The target was an acyl carrier protein from Lysinibacillus.

Target sequence: MDIREYVLTSLQEKHEIEKLENLDELNYVEEGYVDSFGLVQFVFDLEEQFNITFSDEEMMSKDFQIVGKLIQLIEDKLSNL

Starting antibody Fv, with heavy (H:) and light (L:) chains numbered sequentially and target residues left unprefixed: VH: EVQLQESGPSLVKPSQTLSLTCSVTGDLSTTRLLSWIRKFPGNKLEYMGYIAFLDDTSYHPSLKSRISITRDTSKNQHYLQLSSVTTEDTATYYCANYLLDYWGEGTLVTVSA VL: DIVLTQSPATLSVTPGDSVSLSCRASQSVSNHLHWYQQKSHESPRLLIKYASTLASGIPSRFSGSGSGTDFTLSINSVETEDFGMYFCQQQHGNQATFGGGTKLEIK

A model of the two together, with the target as the first chain:
């Protein structure tokens, strides 16, 4: 499963993404792609899709809200087993 | 493990406010989203509402004029208030996390004159 | 509001029988459909998450299938500890809803 494709598709269900460039730098929380409920559901969907777990510290991090950094975090969890 | 425990009065008079506390304990900290659910006589479950970790709430439409869900993260406690109760609010009340895989033991609240 | 309709309301079986419980949603919930068991005087217990994923610690005789609007919980060779209430629950909308439940009882 392509991590980037899954993340972007899930966020586009909430709000159409107008620019395809610099999406890795997008803060999907501050730009309104998810509200608080939507964020929780998105996190659980990611954990189920990729069979991973995010810690509370990771979820509270500003980096978690940035598309590219979230993708990197998922990639790191999958490569570390 | 996360552990959840409801507490509060077991008997409330009609027109009063039902107030319950959910205490969160165990190895995990505050849940990502805490829900209140009740089970009526006759085994019907109703999802009452939630509070998420960013403090937004959402409530069942039939309850939104009477319900308040709040929390105190320093105490790891969440609170349910349901005002203007009637005998139809008699139920077992539960708190649970988002996926509803951790539930409290439940507390029976009877509304009776 | 998404309404979940469970059928049958009651299912009477002998231990060893295999059974299927139905949950139908009034609109698509994708795979955001979960199944719970509740025995008398106990809190609900998660059995199946995301339509078909077995929850931790749940025996493999339980399985789930379906997507969109039609979902099934299957119990292969019912054991005496399986009698009780079964609920489906959806998380697709921002308000979760429960089905009315199926009571699994001994014949």
């Amino acid at each position: 499963m392509d991590i980037r494709e899954y993340v972007l598709t899930s966020l586009q269900e909430k709000h159409e993404i107008e620019k395809l460039e610099n999406l890795d730098e997008l803060n999907y929380v501050e730009e309104g792609y998810v509200d608080s409920f939507g964020l929780v559901q998105f996190v659980f969907d990611l954990e189920e899709q990729f069979n991973i777990t995010f810690s509370d510290e990771e979820m509270m991090s500003k980096d978690f809200q940035i598309v590219g950094k979230l993708i990197q975090l998922i990639e790191d969890k999958l490569s570390n087993l | 493990e996360v552990q959840l425990q409801e507490s509060g009065p077991s008997l409330v008079k009609p027109s009063q406010t039902l107030s319950l506390t959910c205490s969160v304990t165990g190895d995990l900290s505050t849940t990502r989203l805490l829900s209140w659910i009740r089970k009526f006589p006759g085994n019907k479950l109703e999802y009452m509402g939630y509070i998420a970790f960013l403090d937004d709430t959402s409530y069942h439409p039939s309850l939104k004029s009477r319900i308040s869900i709040t929390r105190d993260t320093s105490k790891n406690q969440h609170y349910l208030q349901l005002s203007s109760v009637t005998t139809e609010d008699t139920a077992t009340y539960y708190c649970a996390n988002y996926l509803l895989d951790y539930w409290g033991e439940g507390t029976l609240v009877t509304v009776s004159a | 509001d998404i309404v979940l309709t469970q059928s049958p309301a009651t299912l009477s079986v002998t231990p060893g029988d295999s059974v299927s419980l139905s949950c139908r949603a009034s609109q698509s919930v994708s795979n955001h459909l979960h199944w719970y068991q509740q025995k008398s005087h106990e809190s609900p217990r998660l059995l199946i998450k995301y339509a078909s994923t077995l929850a931790s610690g749940i025996p493999s005789r339980f399985s789930g299938s379906g997507s969109g609007t039609d979902f099934t919980l299957s119990i292969n060779s019912v054991e005496t500890e399986d009698f009780g209430m079964y609920f489906c629950q959806q998380q697709h909308g921002n308000q979760a809803t429960f089905g009315g439940g199926t009571k699994l009882e001994i014949k």

None of these binders was made or assayed, so all structures and binding effects are predictions.

The first design combined H:L54D, H:Y98F and L:H32N. In the starting reference, H:L54 grazed L39, H:Y98 lay against F37, V40, Q41 and F44 and hydrogen-bonded to Q41, and L:H32 touched Q41 and bonded to D45. For predicted binding, the combination was inconsequential. In a shifted pose, H:F98 kept the packing without the hydrogen bond, L:N32 still bonded to D45, and H:D54 had no stable partner.

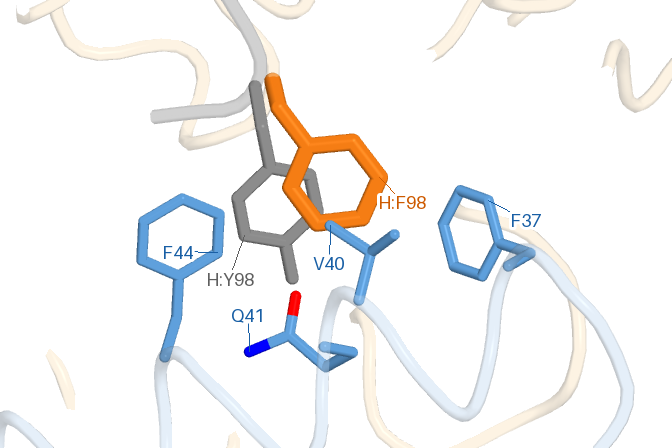
H:Y98F beside F37, V40, Q41 and F44, with the old side chain gray, the new one orange and target residues blue. Throughout, dashed lines are the polar contacts of just the one model drawn; some don't hold up in repeat predictions, and the text doesn't count them.

L:K49R replaced a framework lysine that formed a salt bridge with E48. It yielded a binder predicted to grip about as firmly as the reference. The pose moved and the arginine only brushed F37 and Q41, but new contacts, including an H:R71 salt bridge to D56, may have compensated.

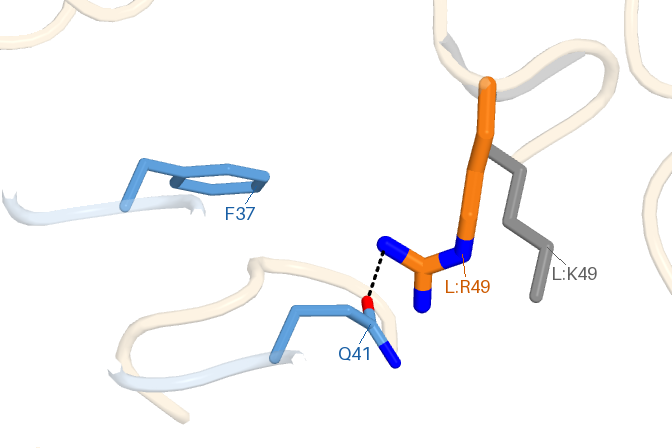
L:K49R near F37 and Q41, with the old binder overlaid on the new pose.

H:Y50M, H:L54P and L:T53N altered residues that rested on F37, grazed L39 and hydrogen-bonded to E48, respectively. The variant roughly tied with the reference on predicted affinity. Methionine still covered F37 and asparagine still bonded to E48, plausibly preserving both roles, while proline made no lasting contact.

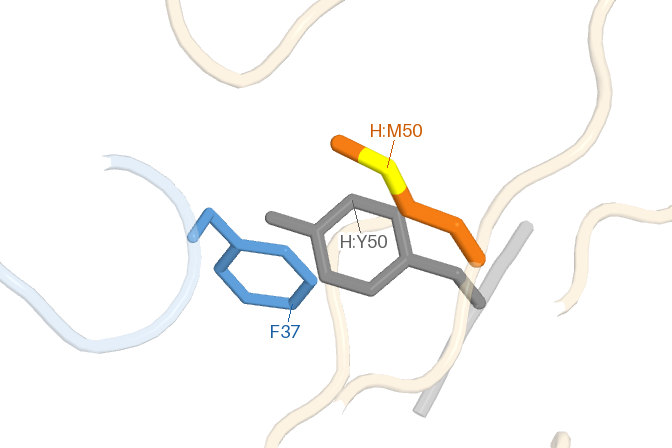
H:Y50M next to F37.

H:L33N, L:Y50R and L:T53V came next. H:L33 had contacted F37 and V40, L:Y50 had bonded to D45 and leaned on E48, and L:T53 had bonded to E48. With these mutations, the binder was predicted to bind far less tightly. It could not be placed reliably; lost nonpolar packing and lost hydrogen bonding were both possible causes.

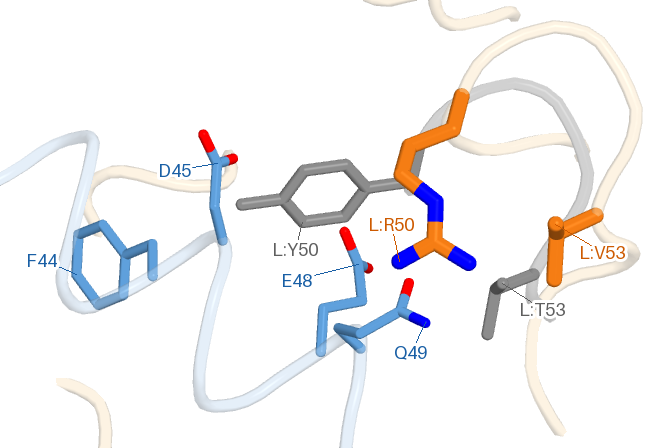
L:Y50R and L:T53V near F44, D45, E48 and Q49.

H:Y50F removed the hydroxyl from the tyrosine against F37. This was harmful to predicted binding, and the pose became uncertain. A simple need for the hydroxyl was doubtful, since methionine had been tolerated alongside other mutations.

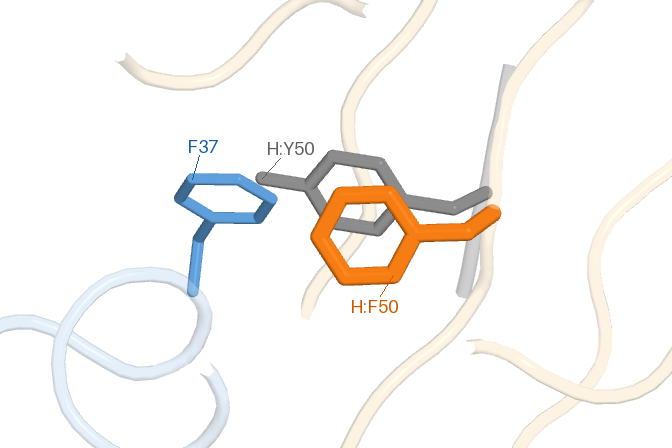
H:Y50F and F37, overlaid on the reference pose.

L:N94F changed an asparagine at the edge of F37. The resulting binder was expected to grip less firmly than the reference. No dependable pose emerged, but a bulky ring may have suited this spot near the acidic D35 poorly.

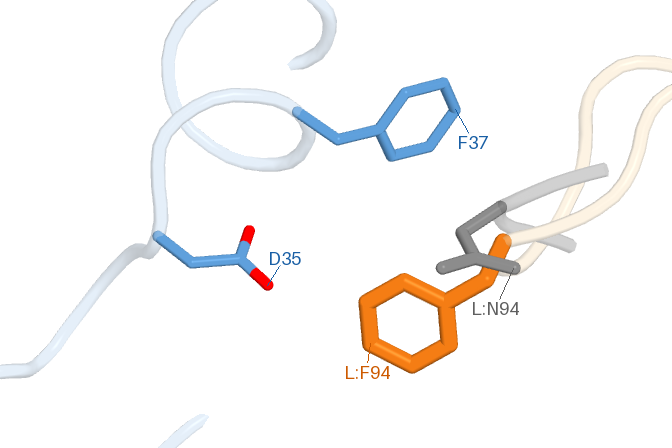
L:N94F near D35 and F37, overlaid on the reference pose.

H:L54K put a positive charge on the position that skimmed L39. The variant lost to the reference on predicted affinity. Its placement was unresolved, leaving the cause unclear.

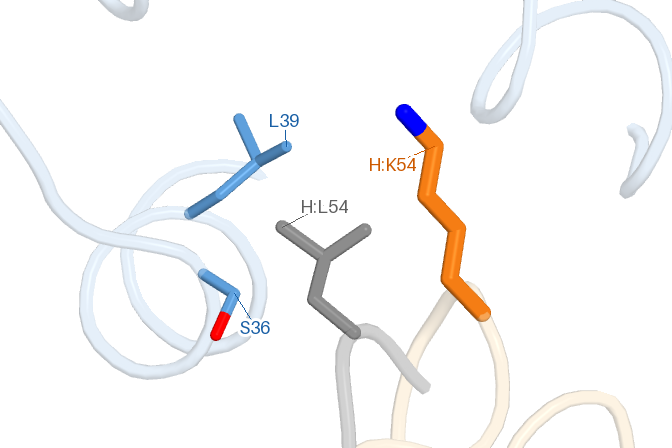
H:L54K near S36 and L39.

H:T30R, H:R32Y and L:T53H were tried together. H:T30 had no regular partner, and L:T53 bonded to E48. H:R32 touched F44 and M59, paired with E47 and bonded to the F54 backbone. With this set, the binder was predicted to bind more tightly, and it became the reference. H:R30 took over the E47 and F54 interactions and bonded to D56 through its backbone. H:Y32 bonded to D56 and lay against M59 and M60, while L:H53 both bonded to and rested on E48. Dividing the old arginine's work between two residues may have helped, although no mutation was isolated.

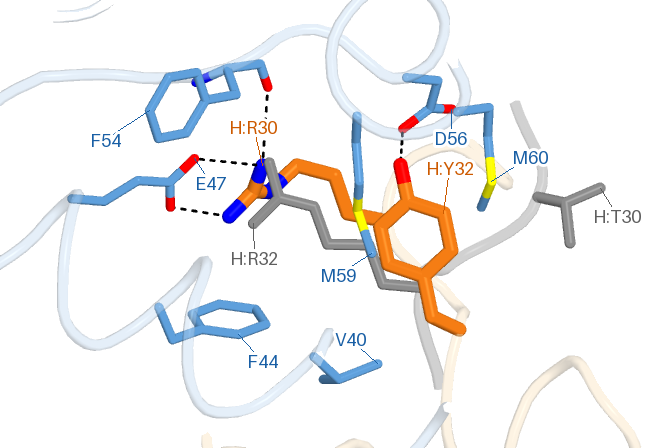
H:R32Y and H:T30R among V40, F44, E47, F54, D56, M59 and M60.

L:H53Y enlarged the histidine that now engaged E48. For predicted binding, this was very harmful. The complex could not be modelled with confidence; tyrosine was perhaps too long for a position that had accommodated smaller polar residues.

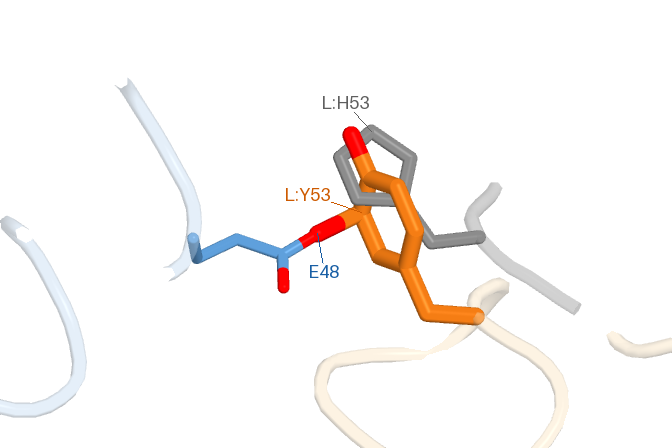
L:H53Y beside E48.

L:H32Y replaced a histidine that touched and hydrogen-bonded to D45. It yielded a binder predicted to grip much less firmly. Tyrosine kept those interactions and reached Q41, while L:Y50 lost its bond to the D45 backbone. Crowding was possible, but the contacts did not explain so large a decline.

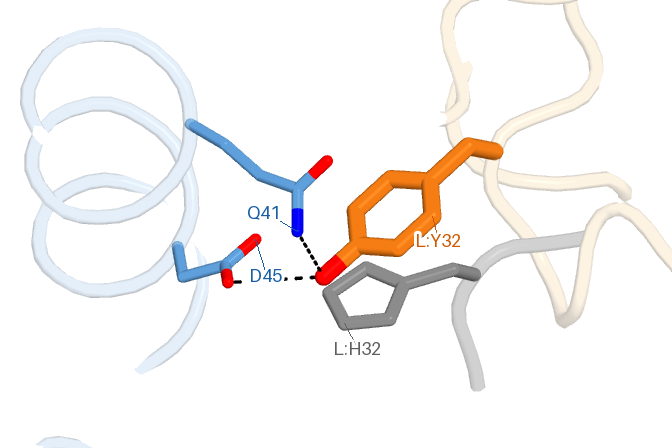
L:H32Y with Q41 and D45.

H:R30L, H:D56S and H:Y98I were combined next. H:R30 had engaged E47, F54 and D56; H:D56 had bonded to S36 and the F37 backbone, close to the like-charged D35; and H:Y98 had spanned F37, V40, Q41 and F44. The variant lost heavily on predicted affinity and had no trustworthy pose. Removing the arginine's charge and the tyrosine's ring probably outweighed any relief of repulsion.

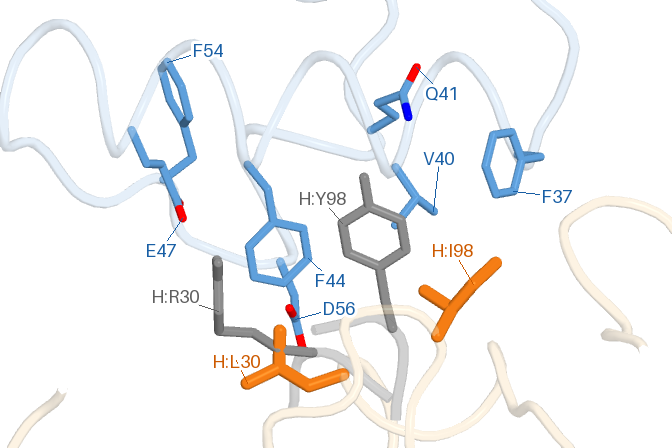
H:Y98I and H:R30L near F37, V40, Q41, F44, E47, F54 and D56, overlaid on the reference pose.

H:Y50H returned to the tyrosine covering F37. With histidine there, the binder was predicted to bind far less tightly. The pose was indeterminate, though a smaller, more polar ring would plausibly cover F37 less well.

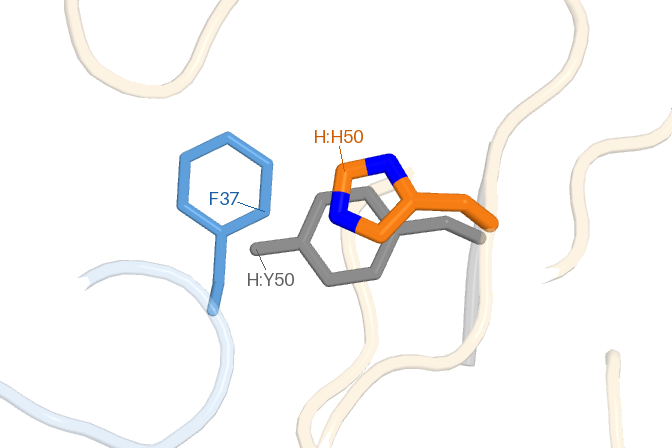
H:Y50H and F37, overlaid on the reference pose.

H:L99R substituted arginine for a leucine against F44. The effect on predicted binding was strongly harmful. Arginine still touched F44, formed salt bridges with E47 and D56, and bonded to the F54 backbone. However, the H:R30–E47 and L:K49–E48 salt bridges disappeared, suggesting that it displaced existing interactions.

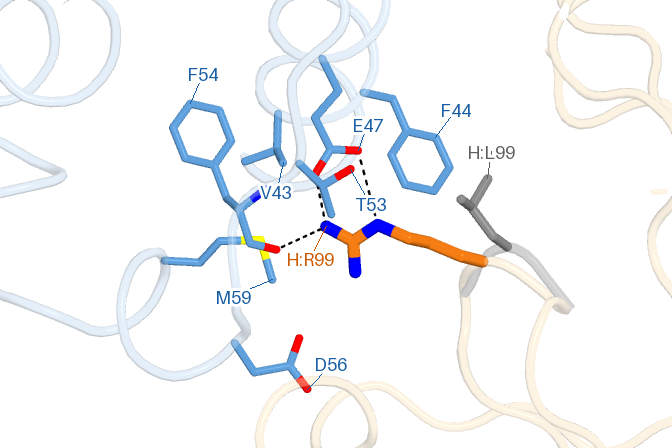
H:L99R near F44, E47, F54 and D56, with the old binder overlaid on the new pose.

L:N94K replaced the asparagine, which by then rested on F37. It yielded a binder predicted to grip more firmly and was carried forward as the reference. Lysine kept the F37 contact and added a salt bridge to D35. Unlike phenylalanine, it offered a flexible chain with a complementary charge, the likely source of the gain.

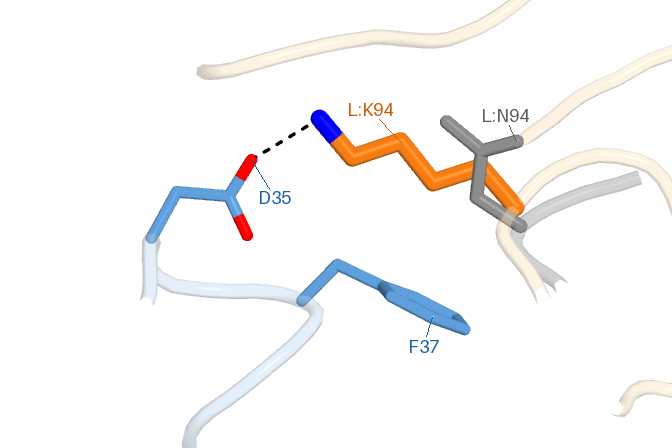
L:N94K with D35 and F37.

H:L33Y enlarged another residue lying against F37. The variant lost to the reference by a wide margin on predicted affinity. Tyrosine met V40 and F44 instead, while H:Y32 left V40 and H:R30 lost its bonds to F54 and D56. The ring apparently disturbed its neighbors in the loop.

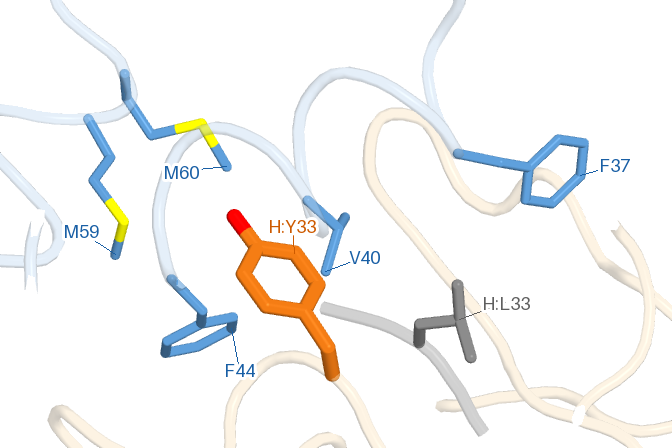
H:L33Y among F37, V40, F44, M59 and M60.

H:F53V, L:Y50L and L:H92F formed the next design. H:F53 had nestled among S36, L39, V40, M59 and M60, L:Y50 had bonded to D45 and covered D45 and E48, and L:H92 had brushed Q41. With these mutations, the binder was expected to bind much less tightly. No reliable pose was found; losing two well-engaged aromatic rings was a plausible but unproven cause.

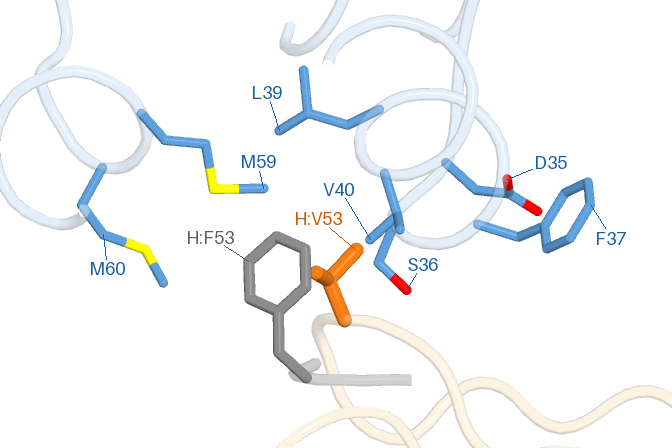
H:F53V near S36, L39, V40, M59 and M60, overlaid on the reference pose.

H:L54D was then tried alone, on a leucine that now touched S36. It was beneficial for predicted binding, and the design became the reference. Aspartate hydrogen-bonded to S36, and the L:H92 backbone gained a bond to Q41. A short hydrogen-bond acceptor probably suited the serine, although it had made no such bond in the first design's different setting.

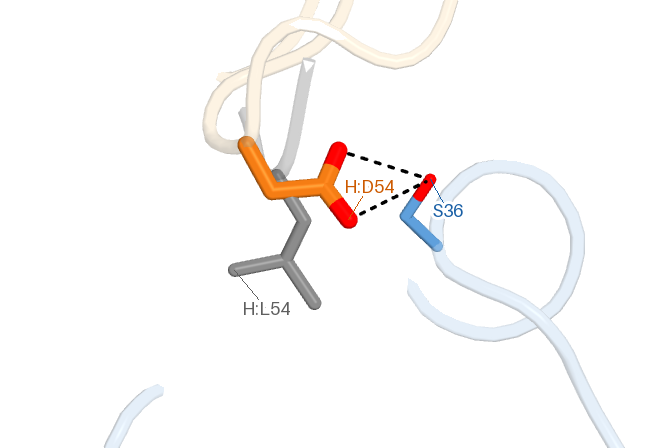
H:L54D beside S36.

H:L99M exchanged the leucine against F44 for methionine. It yielded a binder predicted to grip about as firmly, so the reference was retained. Methionine kept the F44 contact, consistent with a similar nonpolar side chain filling the same role.

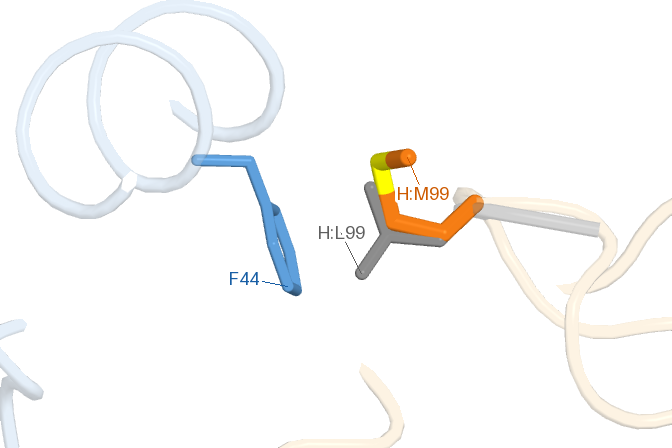
H:L99M beside F44.

The best design carried H:T30R, H:R32Y, H:L54D, L:T53H and L:N94K. It had a confidently modelled interface and was predicted to bind far better than the start.

Final sequence: VH: EVQLQESGPSLVKPSQTLSLTCSVTGDLSRTYLLSWIRKFPGNKLEYMGYIAFDDDTSYHPSLKSRISITRDTSKNQHYLQLSSVTTEDTATYYCANYLLDYWGEGTLVTVSA VL: DIVLTQSPATLSVTPGDSVSLSCRASQSVSNHLHWYQQKSHESPRLLIKYASHLASGIPSRFSGSGSGTDFTLSINSVETEDFGMYFCQQQHGKQATFGGGTKLEIK

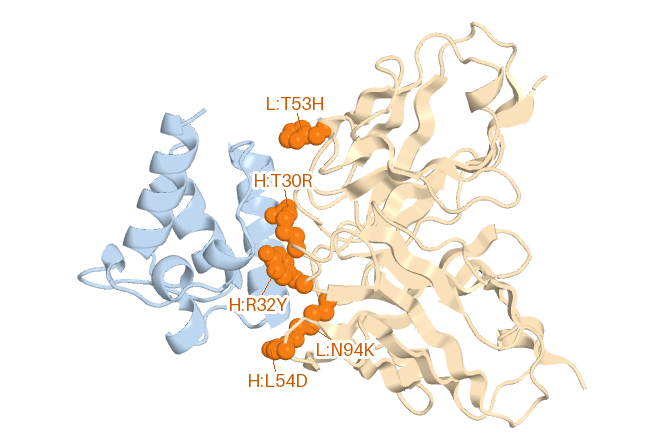
The final complex, with the target pale blue, the binder pale orange and side chains that differ from the start as orange spheres.

Overall, the predictions favored close coverage of the target's nonpolar helical surface at F37, V40, F44, M59 and M60. Aromatic residues at H:32, H:50, H:53 and H:98 supplied much of it, with leucine at H:33 and leucine or methionine at H:99. Around this core, they favored positive charges facing the target's acids: H:R30 at E47, L:K49 at E48 and L:K94 at D35. Hydrogen bonds completed the interface, from H:D54 and H:D56 to S36, H:Y98 to Q41, L:H32 and L:Y50 to D45, and L:H53 to E48. Of the retained mutations, only L:N94K and H:L54D were shown individually to improve predicted binding.

The predictions argued against bulkier rings at H:33, L:32, L:53 and L:94, and against phenylalanine or histidine at H:50. Positive charge was disfavored at H:54 and H:99 despite the target's acidity; it appeared most useful where it reached an acid without displacing an existing partner.